The surface covered by this binder is a patch of mixed character on a bacterial Smr/MutS family protein. A loop rich in acidic and small hydrophobic residues runs along one side, a short strand and a histidine-phenylalanine turn lie in the middle, and a helix presents acidic side chains beside a valine and a tyrosine. The binder is a nanobody that meets this patch mainly with its three CDR loops. No measured affinities support anything said here about binding: structures and outcomes alike were computed.

Target sequence: MITEPIAADDDALPDDALPLATELDLHHFLPRECADVVAEYVRAAQEAGMSVVRIIHGKGTGALRRTVHAVLERHPAVRAYRLADDRSGWGATLVELLPA

Starting nanobody: QVQLVESGGGLVQAGGSLRLSCAASGRIFSSTVIGWFRQAPGKEREFVAAILWSRGITYYADSVKGRFTISRDNAKNTVYLQMNSLKPEDTAVYYCAAFSIGINPDDVGELAYWGQGTQVTVSS

Co-folded model of the target and the binder:
């Protein structure tokens, strides 16, 4: 029944891991939680071997975009980031990841 | 290969409360979200609430905000759904599911591991 408590080492995503999307849409989360969500997603994406991911934050007032960019600026897994072009909309940020 | 077992369903009167449990076993990753979905007869399955395993971050469908609370007990590897102010339209089979952060809960499908479900019936 319960064989693996939450304390298992989860820094890496082995072959039997759940699929991770290459994009994260923040609209489900409260604004105050988004920094932590982005940090966890970026770490997981790096461990999954992804090179580029998208974070969808919306255009709005720019507050969520600034929160996302602040996290990315200090995140050890991030090589670079930039706003998406008009096809993707300024409601998203493209993130280039360092290898794990 | 996470395995999920739901419990706590039953028959309850409108206005009443019920707590569902989802016991998780197997390997659970920090990016895993455990959530609740429900399916009423003749309707599509819909997202209810979810919690990010590593950080305890919660999110809810609009239809249940203020009435339902999702929580986690780390020692028991169990996620709970506290359902208050129940209405007949909350009647459904409730499923626990595990999926990765970033997956849209409105389109999870085969991207999740699913439990077998527990029936909640709210009488008027």
């Amino acid at each position: 029944m319960i064989t693996e408590p939450i304390a298992a080492d989860d820094d890496a995503l082995p072959d039997d891991a759940l699929p991770l999307a290459t994009e994260l849409d923040l609209h489900h989360f409260l604004p105050r939680e988004c920094a932590d969500v982005v940090a966890e997603y970026v770490r997981a994406a790096q461990e999954a071997g992804m090179s580029v991911v998208r974070i969808i934050h919306g255009k709005g007032t720019g507050a969520l975009r600034r929160t996302v960019h602040a996290v990315l600026e200090r995140h050890p897994a991030v090589r670079a980031y930039r706003l998406a072009d008009d096809r993707s909309g300024w409601g998203a940020t493209l993130v280039e990841l360092l290898p794990a | 290969q996470v395995q999920l077992v739901e419990s706590g369903g039953g028959l309850v009167q409108a206005g009443g409360s019920l707590r569902l449990s989802c016991a998780a076993s197997g390997r659970i990753f920090s990016s895993t979200v455990i959530g609740w979905f429900r399916q009423a007869p003749g309707k599509e399955r819909e997202f209810v609430a979810a919690i990010l395993w590593s950080r305890g971050i919660t999110y809810y469908a609009d239809s249940v905000k203020g009435r339902f609370t999702i929580s986690r007990d780390n020692a028991k590897n169990t996620v709970y759904l506290q359902m208050n102010s129940l209405k007949p339209e909350d009647t459904a089979v409730y499923y626990c599911a595990a999926f990765s952060i970033g997956i849209n809960p409105d389109d999870v499908g085969e991207l999740a591991y699913w439990g077998q479900g527990t029936q909640v019936t709210v009488s008027s």

Residues are numbered sequentially along each chain, not by an antibody scheme. In the starting model, CDR2 lay over the helix and the turn: the binder's Arg55 formed a salt bridge with the target's Asp36, Ile57 sat against Phe29, Glu33 and Val37, and Tyr59 covered His28 and Phe29. In CDR1, Ser30 hydrogen-bonded to Glu40 and Arg43, and the binder's own Phe29 rested on Ala17. CDR3 spanned the rest, with Ser100 and Tyr113 near Leu18, Leu111 on Pro19, Ile103 on Ala21, Pro105 on His28, and Ile101 among Phe29, Val37 and Tyr41.

## Position 54

The first variant carried p.Ser54Leu in CDR2. Ser54 made only slight contact with the target's Glu40. The mutation was predicted to be advantageous, a plain gain, and was carried forward. Leu54 lay against Asp36 and Glu40, and the neighbouring Ser31 also settled on Glu40, while Ser30 lost its hydrogen bond to Arg43. The likely reason is that leucine's larger side chain covers more of the helix.

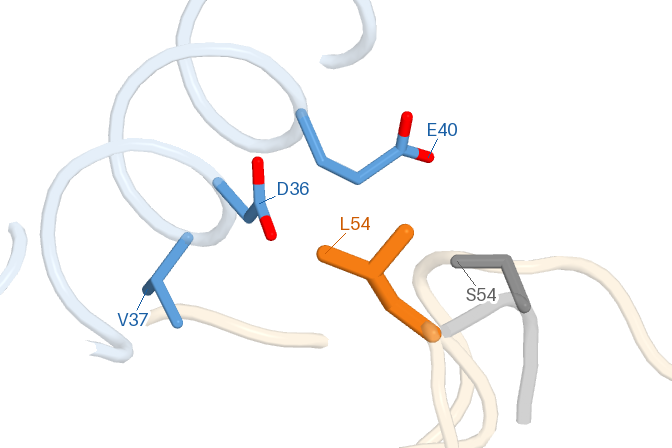
Close-up of p.Ser54Leu, with the old side chain in gray, the new one in orange, and the target's Asp36, Val37 and Glu40 in blue. Each close-up shows one of several predicted models, with close polar atoms joined by dashes; the text goes by what most predictions agree on, which may be fewer bonds.

## Positions 104, 111 and 113

Next came p.Asn104His/p.Leu111Phe/p.Tyr113Phe, all in CDR3. Asn104 lightly touched the target's His28, Leu111 sat on Pro19, and Tyr113 lay on Leu18 while hydrogen-bonding to the backbone of Ala17. Together the mutations were predicted to be damaging, and the best design so far stood unchanged. His104 moved to His27, Phe111 reached Pro5 as well as Pro19, and Phe113 kept only Leu18. Phenylalanine lacks tyrosine's hydroxyl, so the lost hydrogen bond may have contributed, but the three effects cannot be separated.

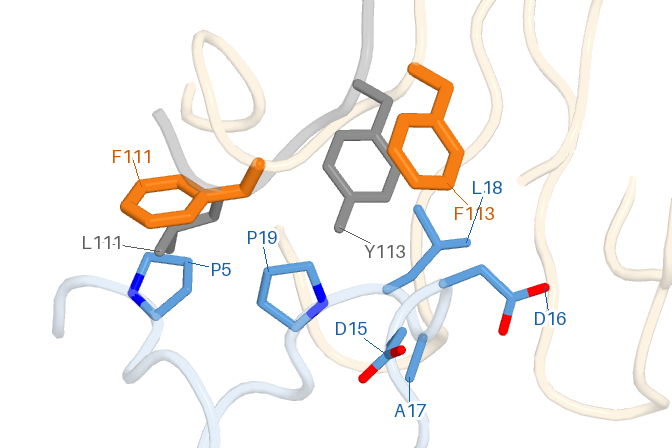
Close-up of p.Tyr113Phe and p.Leu111Phe, with the target's Pro5, Asp15, Asp16, Ala17, Leu18 and Pro19.

## Positions 30, 52 and 100

The variant p.Ser30Leu/p.Leu52Lys/p.Ser100Glu changed one residue in each CDR. Ser30 grazed the target's Glu40, and Leu52 grazed Phe29 and Val37. Ser100 lay on Leu20 and hydrogen-bonded to the backbone of Leu18 and Pro19. A large predicted loss followed, and the variant was dropped. The model no longer held the binder in a dependable position, so no new contacts can be read. One plausible factor is the charge that Lys52 would bring to a largely hydrophobic spot, though no single mutation can be blamed.

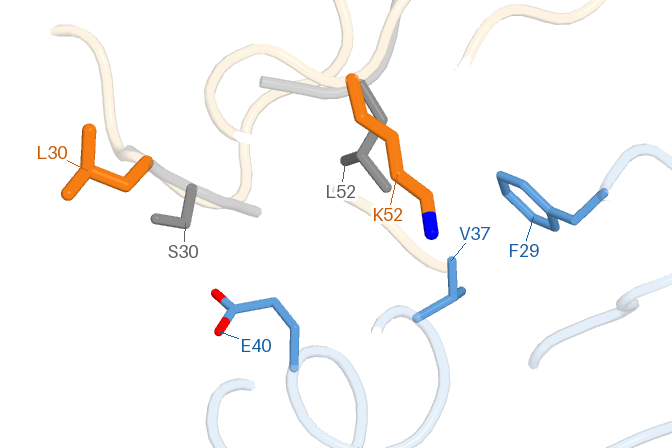
Close-up of p.Ser30Leu and p.Leu52Lys, with the variant laid onto the earlier design's pose and the target's Phe29, Val37 and Glu40 shown.

## Positions 30 and 105

In p.Ser30Ala/p.Pro105Ser, the CDR1 serine was again one with only light contact to the target's Glu40, while Pro105 in CDR3 rested on His28. The pair was predicted to be severely damaging, and the best design so far was kept. Its placement on the target was too uncertain to interpret. Serine is smaller and more polar than proline and may cover His28 less well, but the old contacts do not explain so large a loss.

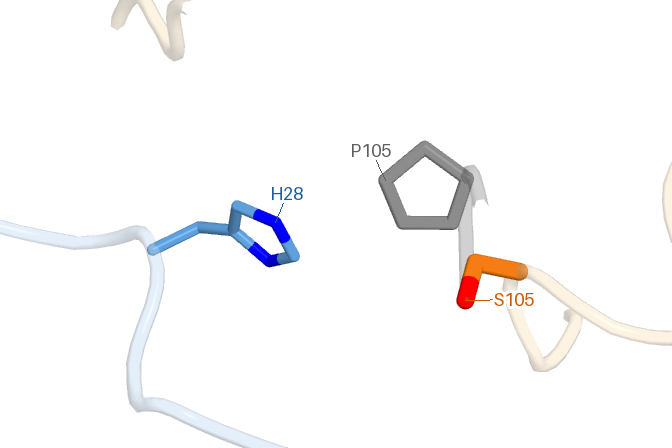
Close-up of p.Pro105Ser, with the variant laid onto the earlier design's pose and the target's His28 shown.

## Positions 55, 100 and 104

The variant p.Arg55Tyr/p.Ser100Ile/p.Asn104Gln altered CDR2 once and CDR3 twice. Arg55 held the salt bridge to the target's Asp36, Ser100 had its contact with Leu20 and its hydrogen bonds to the loop backbone, and Asn104 brushed His28. Predicted binding fell heavily, and none of the three was retained. With no reliable pose, the new contacts are unknown. Tyrosine cannot replace arginine's positive charge opposite Asp36, which probably hurt, although the other two mutations may have contributed.

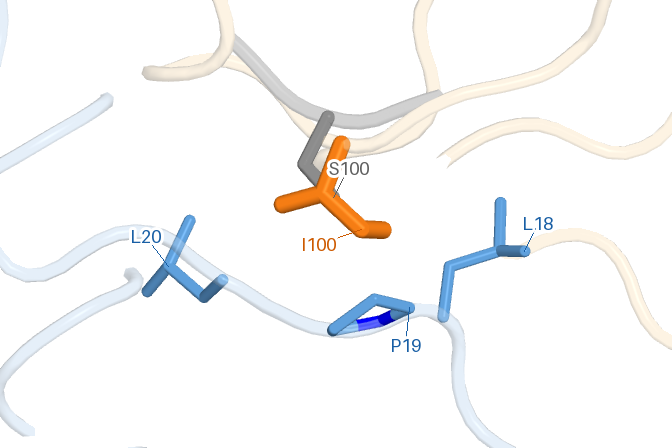
Close-up of p.Ser100Ile, with the target's Leu18, Pro19 and Leu20.

## Positions 54, 59 and 111

Here p.Leu54Met/p.Tyr59Asn/p.Leu111Trp touched three established contacts: Leu54 on the target's Asp36 and Glu40, Tyr59 on His28 and Phe29, and Leu111 on Pro19. The combination was predicted to be strongly damaging and went no further. The binder's position could not be modelled with confidence. Asparagine has no aromatic ring to lay against His28 and Phe29, a likely part of the loss, but the variant does not isolate it.

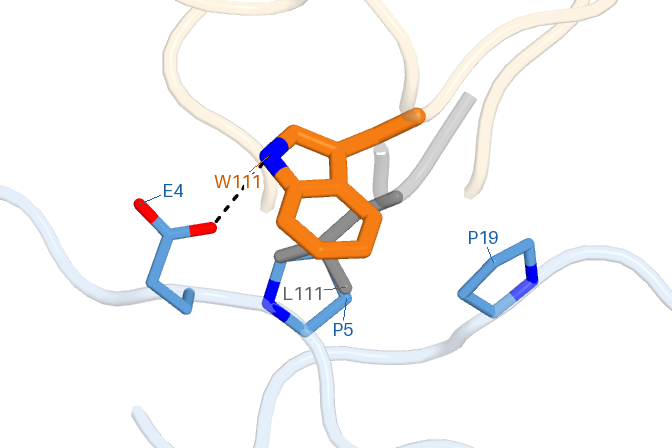
Close-up of p.Leu111Trp, with the target's Glu4, Pro5 and Pro19.

## Position 113

The variant p.Tyr113Asp tested this CDR3 position by itself. Tyr113 contacted the target's Leu18 and hydrogen-bonded to the backbone of Ala17. A plain predicted loss resulted, so tyrosine stayed. Asp113 still touched Leu18, but the hydrogen bond to Ala17 was gone, as was the one from Ser100 to the backbone of Leu18. Losing these two polar contacts probably accounts for the result in this version of the binder.

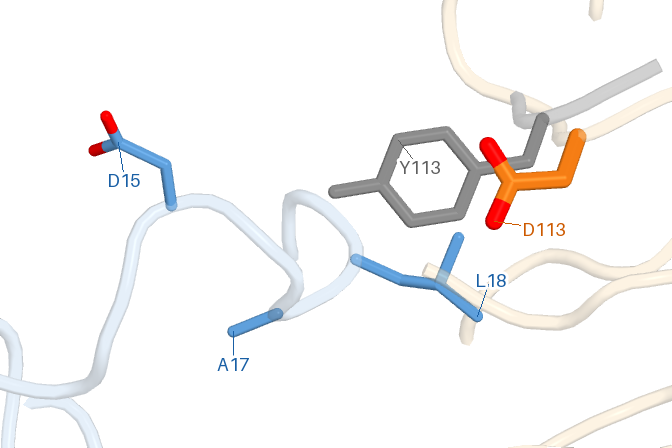
Close-up of p.Tyr113Asp, with the target's Asp15, Ala17 and Leu18.

## Position 57

In CDR2, p.Ile57Phe replaced a side chain that lay against the target's Phe29 and Glu33. It was predicted to be advantageous, with a plain gain, and became part of the best design so far. Phe57 kept both contacts and added Asp36 and Val37, while Leu52 closed onto Phe29. The broad aromatic ring probably covers this hydrophobic spot more fully than isoleucine did.

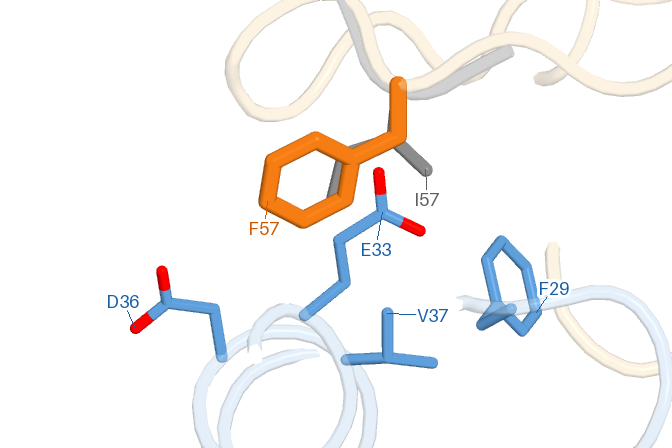
Close-up of p.Ile57Phe, with the target's Phe29, Glu33, Asp36 and Val37.

## Positions 30, 57 and 59

The variant p.Ser30His/p.Phe57Thr/p.Tyr59His changed CDR1 once and CDR2 twice. Ser30 made light contact with the target's Glu40, Phe57 spanned Phe29, Glu33, Asp36 and Val37, and Tyr59 covered His28 and Phe29. The prediction was a large loss, and the mutations were discarded. No trustworthy arrangement at the site emerged. Threonine is much smaller than phenylalanine and would leave much of that surface bare, a probable but unisolated cause.

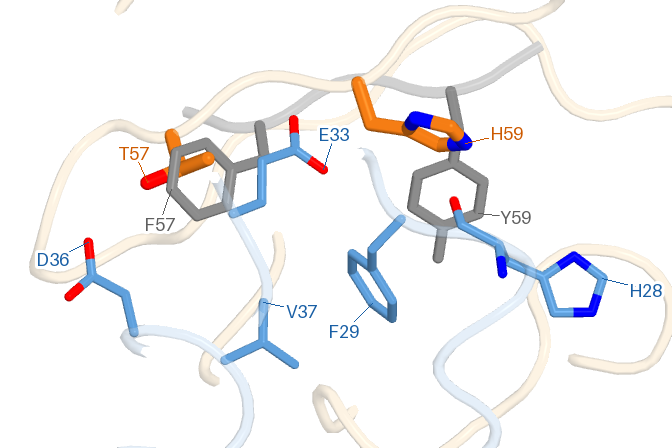
Close-up of p.Phe57Thr and p.Tyr59His, with the target's His28, Phe29, Glu33, Asp36 and Val37.

## Position 32

A single CDR1 mutation, p.Thr32Val, came next. Thr32 only skimmed the target's Leu18. The change was predicted to be damaging, by a plain margin, and threonine was kept. Yet Val32 sat more firmly on Leu18, and the binder's Phe29 gained contact with the target's Pro14. The contacts therefore do not explain the loss.

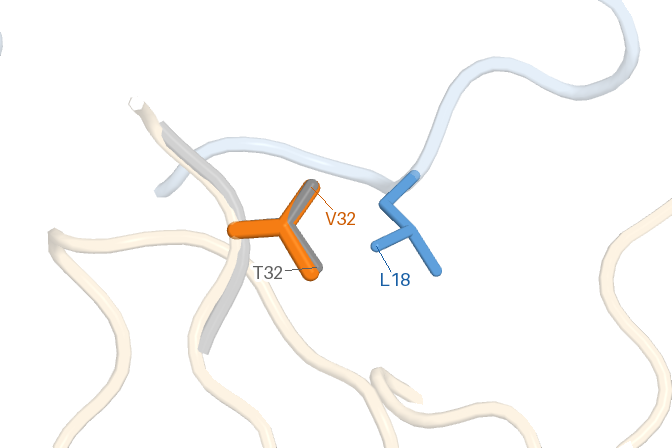
Close-up of p.Thr32Val, with the target's Leu18.

## Position 100

The variant p.Ser100Ala removed a hydroxyl from CDR3. Ser100 hydrogen-bonded to the backbone of the target's Leu18 and Pro19 and lay on Leu20. The mutation was predicted to be tolerated, with essentially no change, and was not carried forward. Ala100 retained Leu20 but lost both hydrogen bonds. Those bonds may add little to predicted binding here, since a small side chain at this position still fits Leu20.

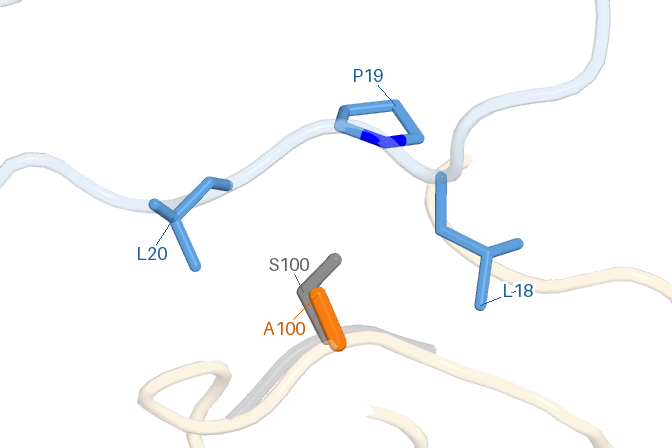
Close-up of p.Ser100Ala, with the target's Leu18, Pro19 and Leu20.

## Positions 54 and 111

The pair p.Leu54Asn/p.Leu111Phe replaced leucines in CDR2 and CDR3. Leu54 covered the target's Asp36 and Glu40, and Leu111 covered Pro19. A severe predicted loss left the best design so far as it was. The modelled pose was too unsure to show what the new residues did. Asparagine is more polar and less able to make leucine's hydrophobic contacts, but the part played by Phe111 remains open.

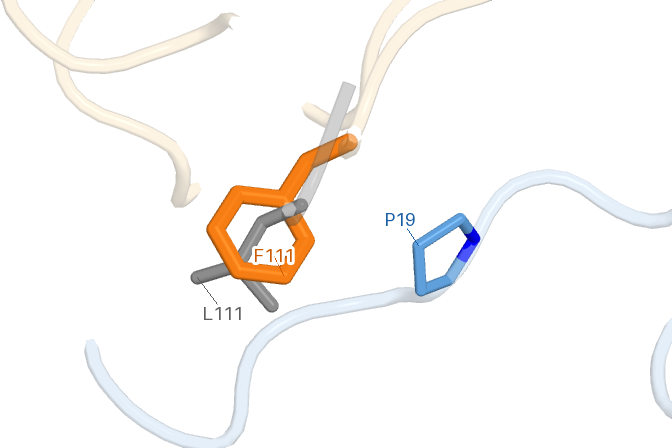
Close-up of p.Leu111Phe, with the target's Pro19.

## Position 57 again

The variant p.Phe57Lys replaced the CDR2 aromatic residue that touched the target's Phe29, Glu33, Asp36 and Val37. On its own, it was predicted to be highly damaging, and phenylalanine was retained. The binder could not be placed reliably. Lysine's positive charge might seem suited to Glu33 and Asp36, but it cannot supply the aromatic surface facing Phe29 and Val37, which probably matters more.

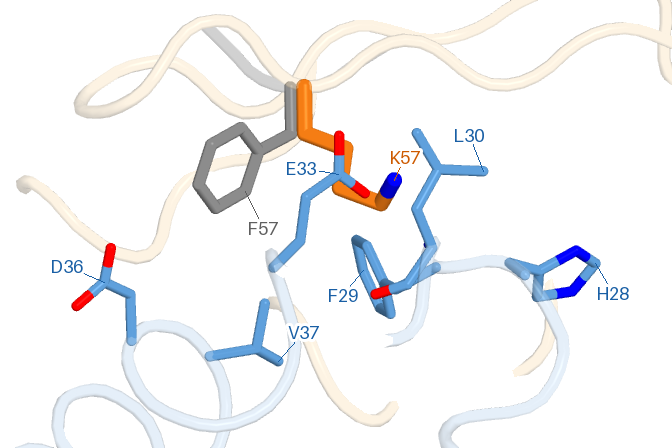
Close-up of p.Phe57Lys, with the variant laid onto the earlier design's pose and the target's His28, Phe29, Leu30, Glu33, Asp36 and Val37 shown.

## Position 105

In CDR3, p.Pro105Met replaced the proline resting on the target's His28. This brought a plain predicted loss, and proline stayed. Met105 had no lasting contact with the target, and Leu52 drew away from Phe29, although Tyr59 gained a hydrogen bond to Glu33. Methionine's flexible chain was probably a poorer fit for His28 than the compact proline ring.

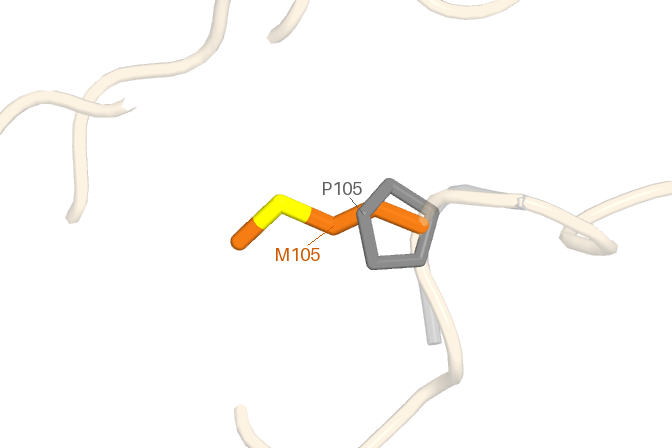
Close-up of p.Pro105Met, with the old binder laid onto the new pose and no target residue close enough to be drawn.

## Positions 33 and 100

The variant p.Val33Thr/p.Ser100Ala paired a CDR1 mutation with one in CDR3. Val33 had no lasting contact with the target; Ser100 had its contact with Leu20 and hydrogen bonds to the backbone of Leu18 and Pro19. The pair was predicted to be advantageous, a plain gain, and both mutations were carried forward. Thr33 still did not contact the target, and Ala100 kept Leu20. Elsewhere, the binder's Phe29 met the target's Asp16 and Thr32 met Leu18, while Gln1 lost a backbone hydrogen bond to Asp16. As p.Ser100Ala alone had made no difference, the gain seems to need Thr33, alone or with Ala100. The contacts do not show how.

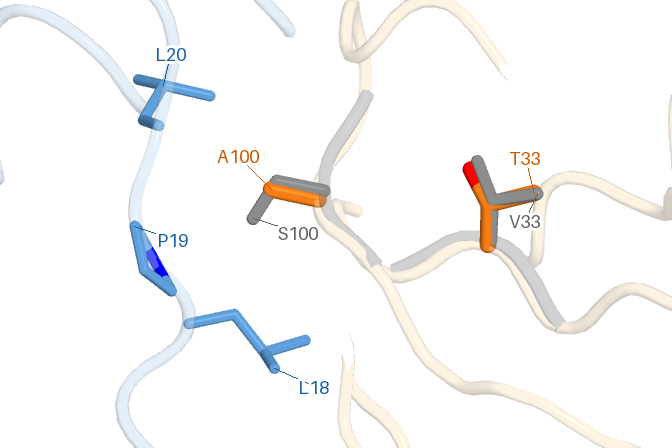
Close-up of p.Ser100Ala and p.Val33Thr, with the target's Leu18, Pro19 and Leu20.

## Positions 29, 103 and 113

The variant p.Phe29Ser/p.Ile103Pro/p.Tyr113Asp changed CDR1 once and CDR3 twice. The binder's Phe29 touched the target's Asp16, Ile103 lay on Ala21, and Tyr113 contacted Leu18 and hydrogen-bonded to the backbone of Ala17. A further plain gain was predicted, and all three mutations were kept. Ser29 lost target contact, Pro103 lightly met Ala21 and Glu23, and Asp113 held Leu18. Asn104 now hydrogen-bonded to Asp25, as did the backbone of Gly102 to that residue's backbone, and Val2 reached Leu18 as Thr32 left it. The new hydrogen bonds may outweigh what was lost. Asp113 had been unfavorable alone, so its effect appears to depend on its surroundings.

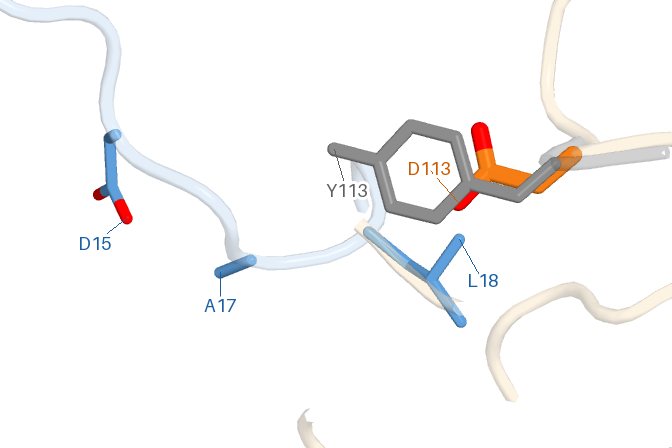
Close-up of p.Tyr113Asp, with the target's Asp15, Ala17 and Leu18.

## Positions 31, 59 and 105

Next, p.Ser31Arg/p.Tyr59Thr/p.Pro105Ala altered all three CDRs. Ser31 lay on the target's Glu40 and hydrogen-bonded to it through its backbone, Tyr59 covered His28 and Phe29, and Pro105 rested on His28. The set was predicted to be severely damaging and was rejected. The model gave no dependable interface to examine. Threonine lacks tyrosine's aromatic ring, a likely contributor, though the variant cannot separate it from the other changes.

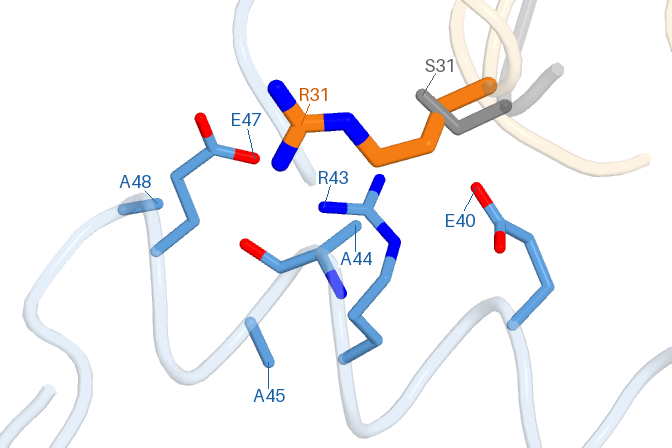
Close-up of p.Ser31Arg, with the variant laid onto the earlier design's pose and the target's Glu40, Arg43, Ala44, Ala45, Glu47 and Ala48 shown.

## Positions 52, 57 and 101

The variant p.Leu52Gly/p.Phe57Met/p.Ile101Leu thinned the hydrophobic center of the interface. Leu52 lay on the target's Phe29; Phe57 spanned Phe29, Glu33, Asp36 and Val37; and Ile101 met Val37, Glu40 and Tyr41. Predicted binding dropped sharply, and the previous residues stayed. Again the pose was too uncertain to interpret. Glycine has no side chain to cover Phe29, which may have hurt, but the three contributions are inseparable.

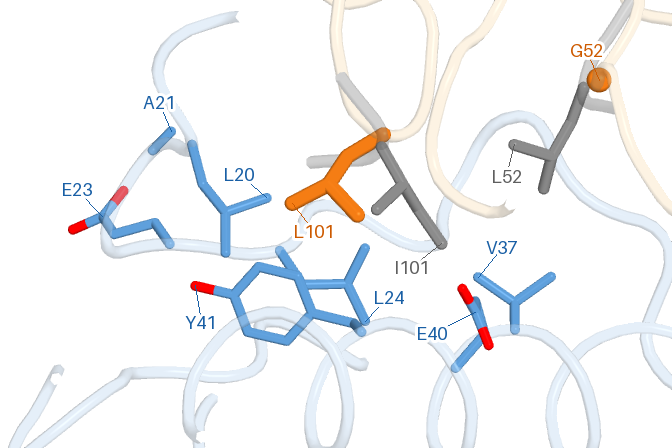
Close-up of p.Ile101Leu and p.Leu52Gly, with the variant laid onto the earlier design's pose and the target's Leu20, Ala21, Glu23, Leu24, Val37, Glu40 and Tyr41 shown.

## The best design overall

The variant that introduced Ser29, Pro103 and Asp113 remained the best. It also carries Thr33, Leu54, Phe57 and Ala100, and its predicted gain over the starting nanobody is large.

Final nanobody: QVQLVESGGGLVQAGGSLRLSCAASGRISSSTTIGWFRQAPGKEREFVAAILWLRGFTYYADSVKGRFTISRDNAKNTVYLQMNSLKPEDTAVYYCAAFAIGPNPDDVGELADWGQGTQVTVSS

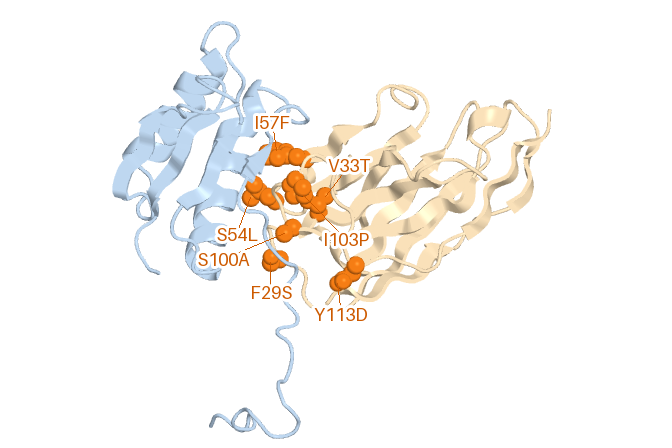
The whole final complex, with the target in pale blue, the binder in pale orange, and the side chains that differ from the start as orange spheres.

## What this target wants from a binder

The predictions favor a hydrophobic, partly aromatic CDR2 over the target's Phe29 and the neighbouring helix. Position 57 has the clearest evidence: phenylalanine improved on isoleucine, and lysine alone was strongly unfavorable. Leucine at 54 improved on serine. Tyr59 and Leu52 are best kept, as every variant replacing either did badly, though always alongside other mutations. The same caution applies to Arg55, whose positive charge suits Asp36, and to Ile101, which meets Val37 and Tyr41.

In CDR3, position 100 favors a small side chain; alanine served as well as serine, while glutamate and isoleucine appeared only in failed combinations. Proline at 105 suits His28, and methionine alone was worse. Leu111 is worth keeping on Pro19, since larger aromatic replacements appeared only in unfavorable variants. Asn104 can hydrogen-bond to Asp25 in the final model. Position 113 depends on context: aspartate was unfavorable alone but acceptable alongside Ser29 and Pro103.

In CDR1, Ser30 and Ser31 both hydrogen-bond to Glu40, and no variant that replaced either did well. Thr32 is better left alone, while Thr33 appears helpful without touching the target. Above all, the predictions advise against putting a charge or a small polar residue where the binder covers Phe29, and against changing several contact residues at once.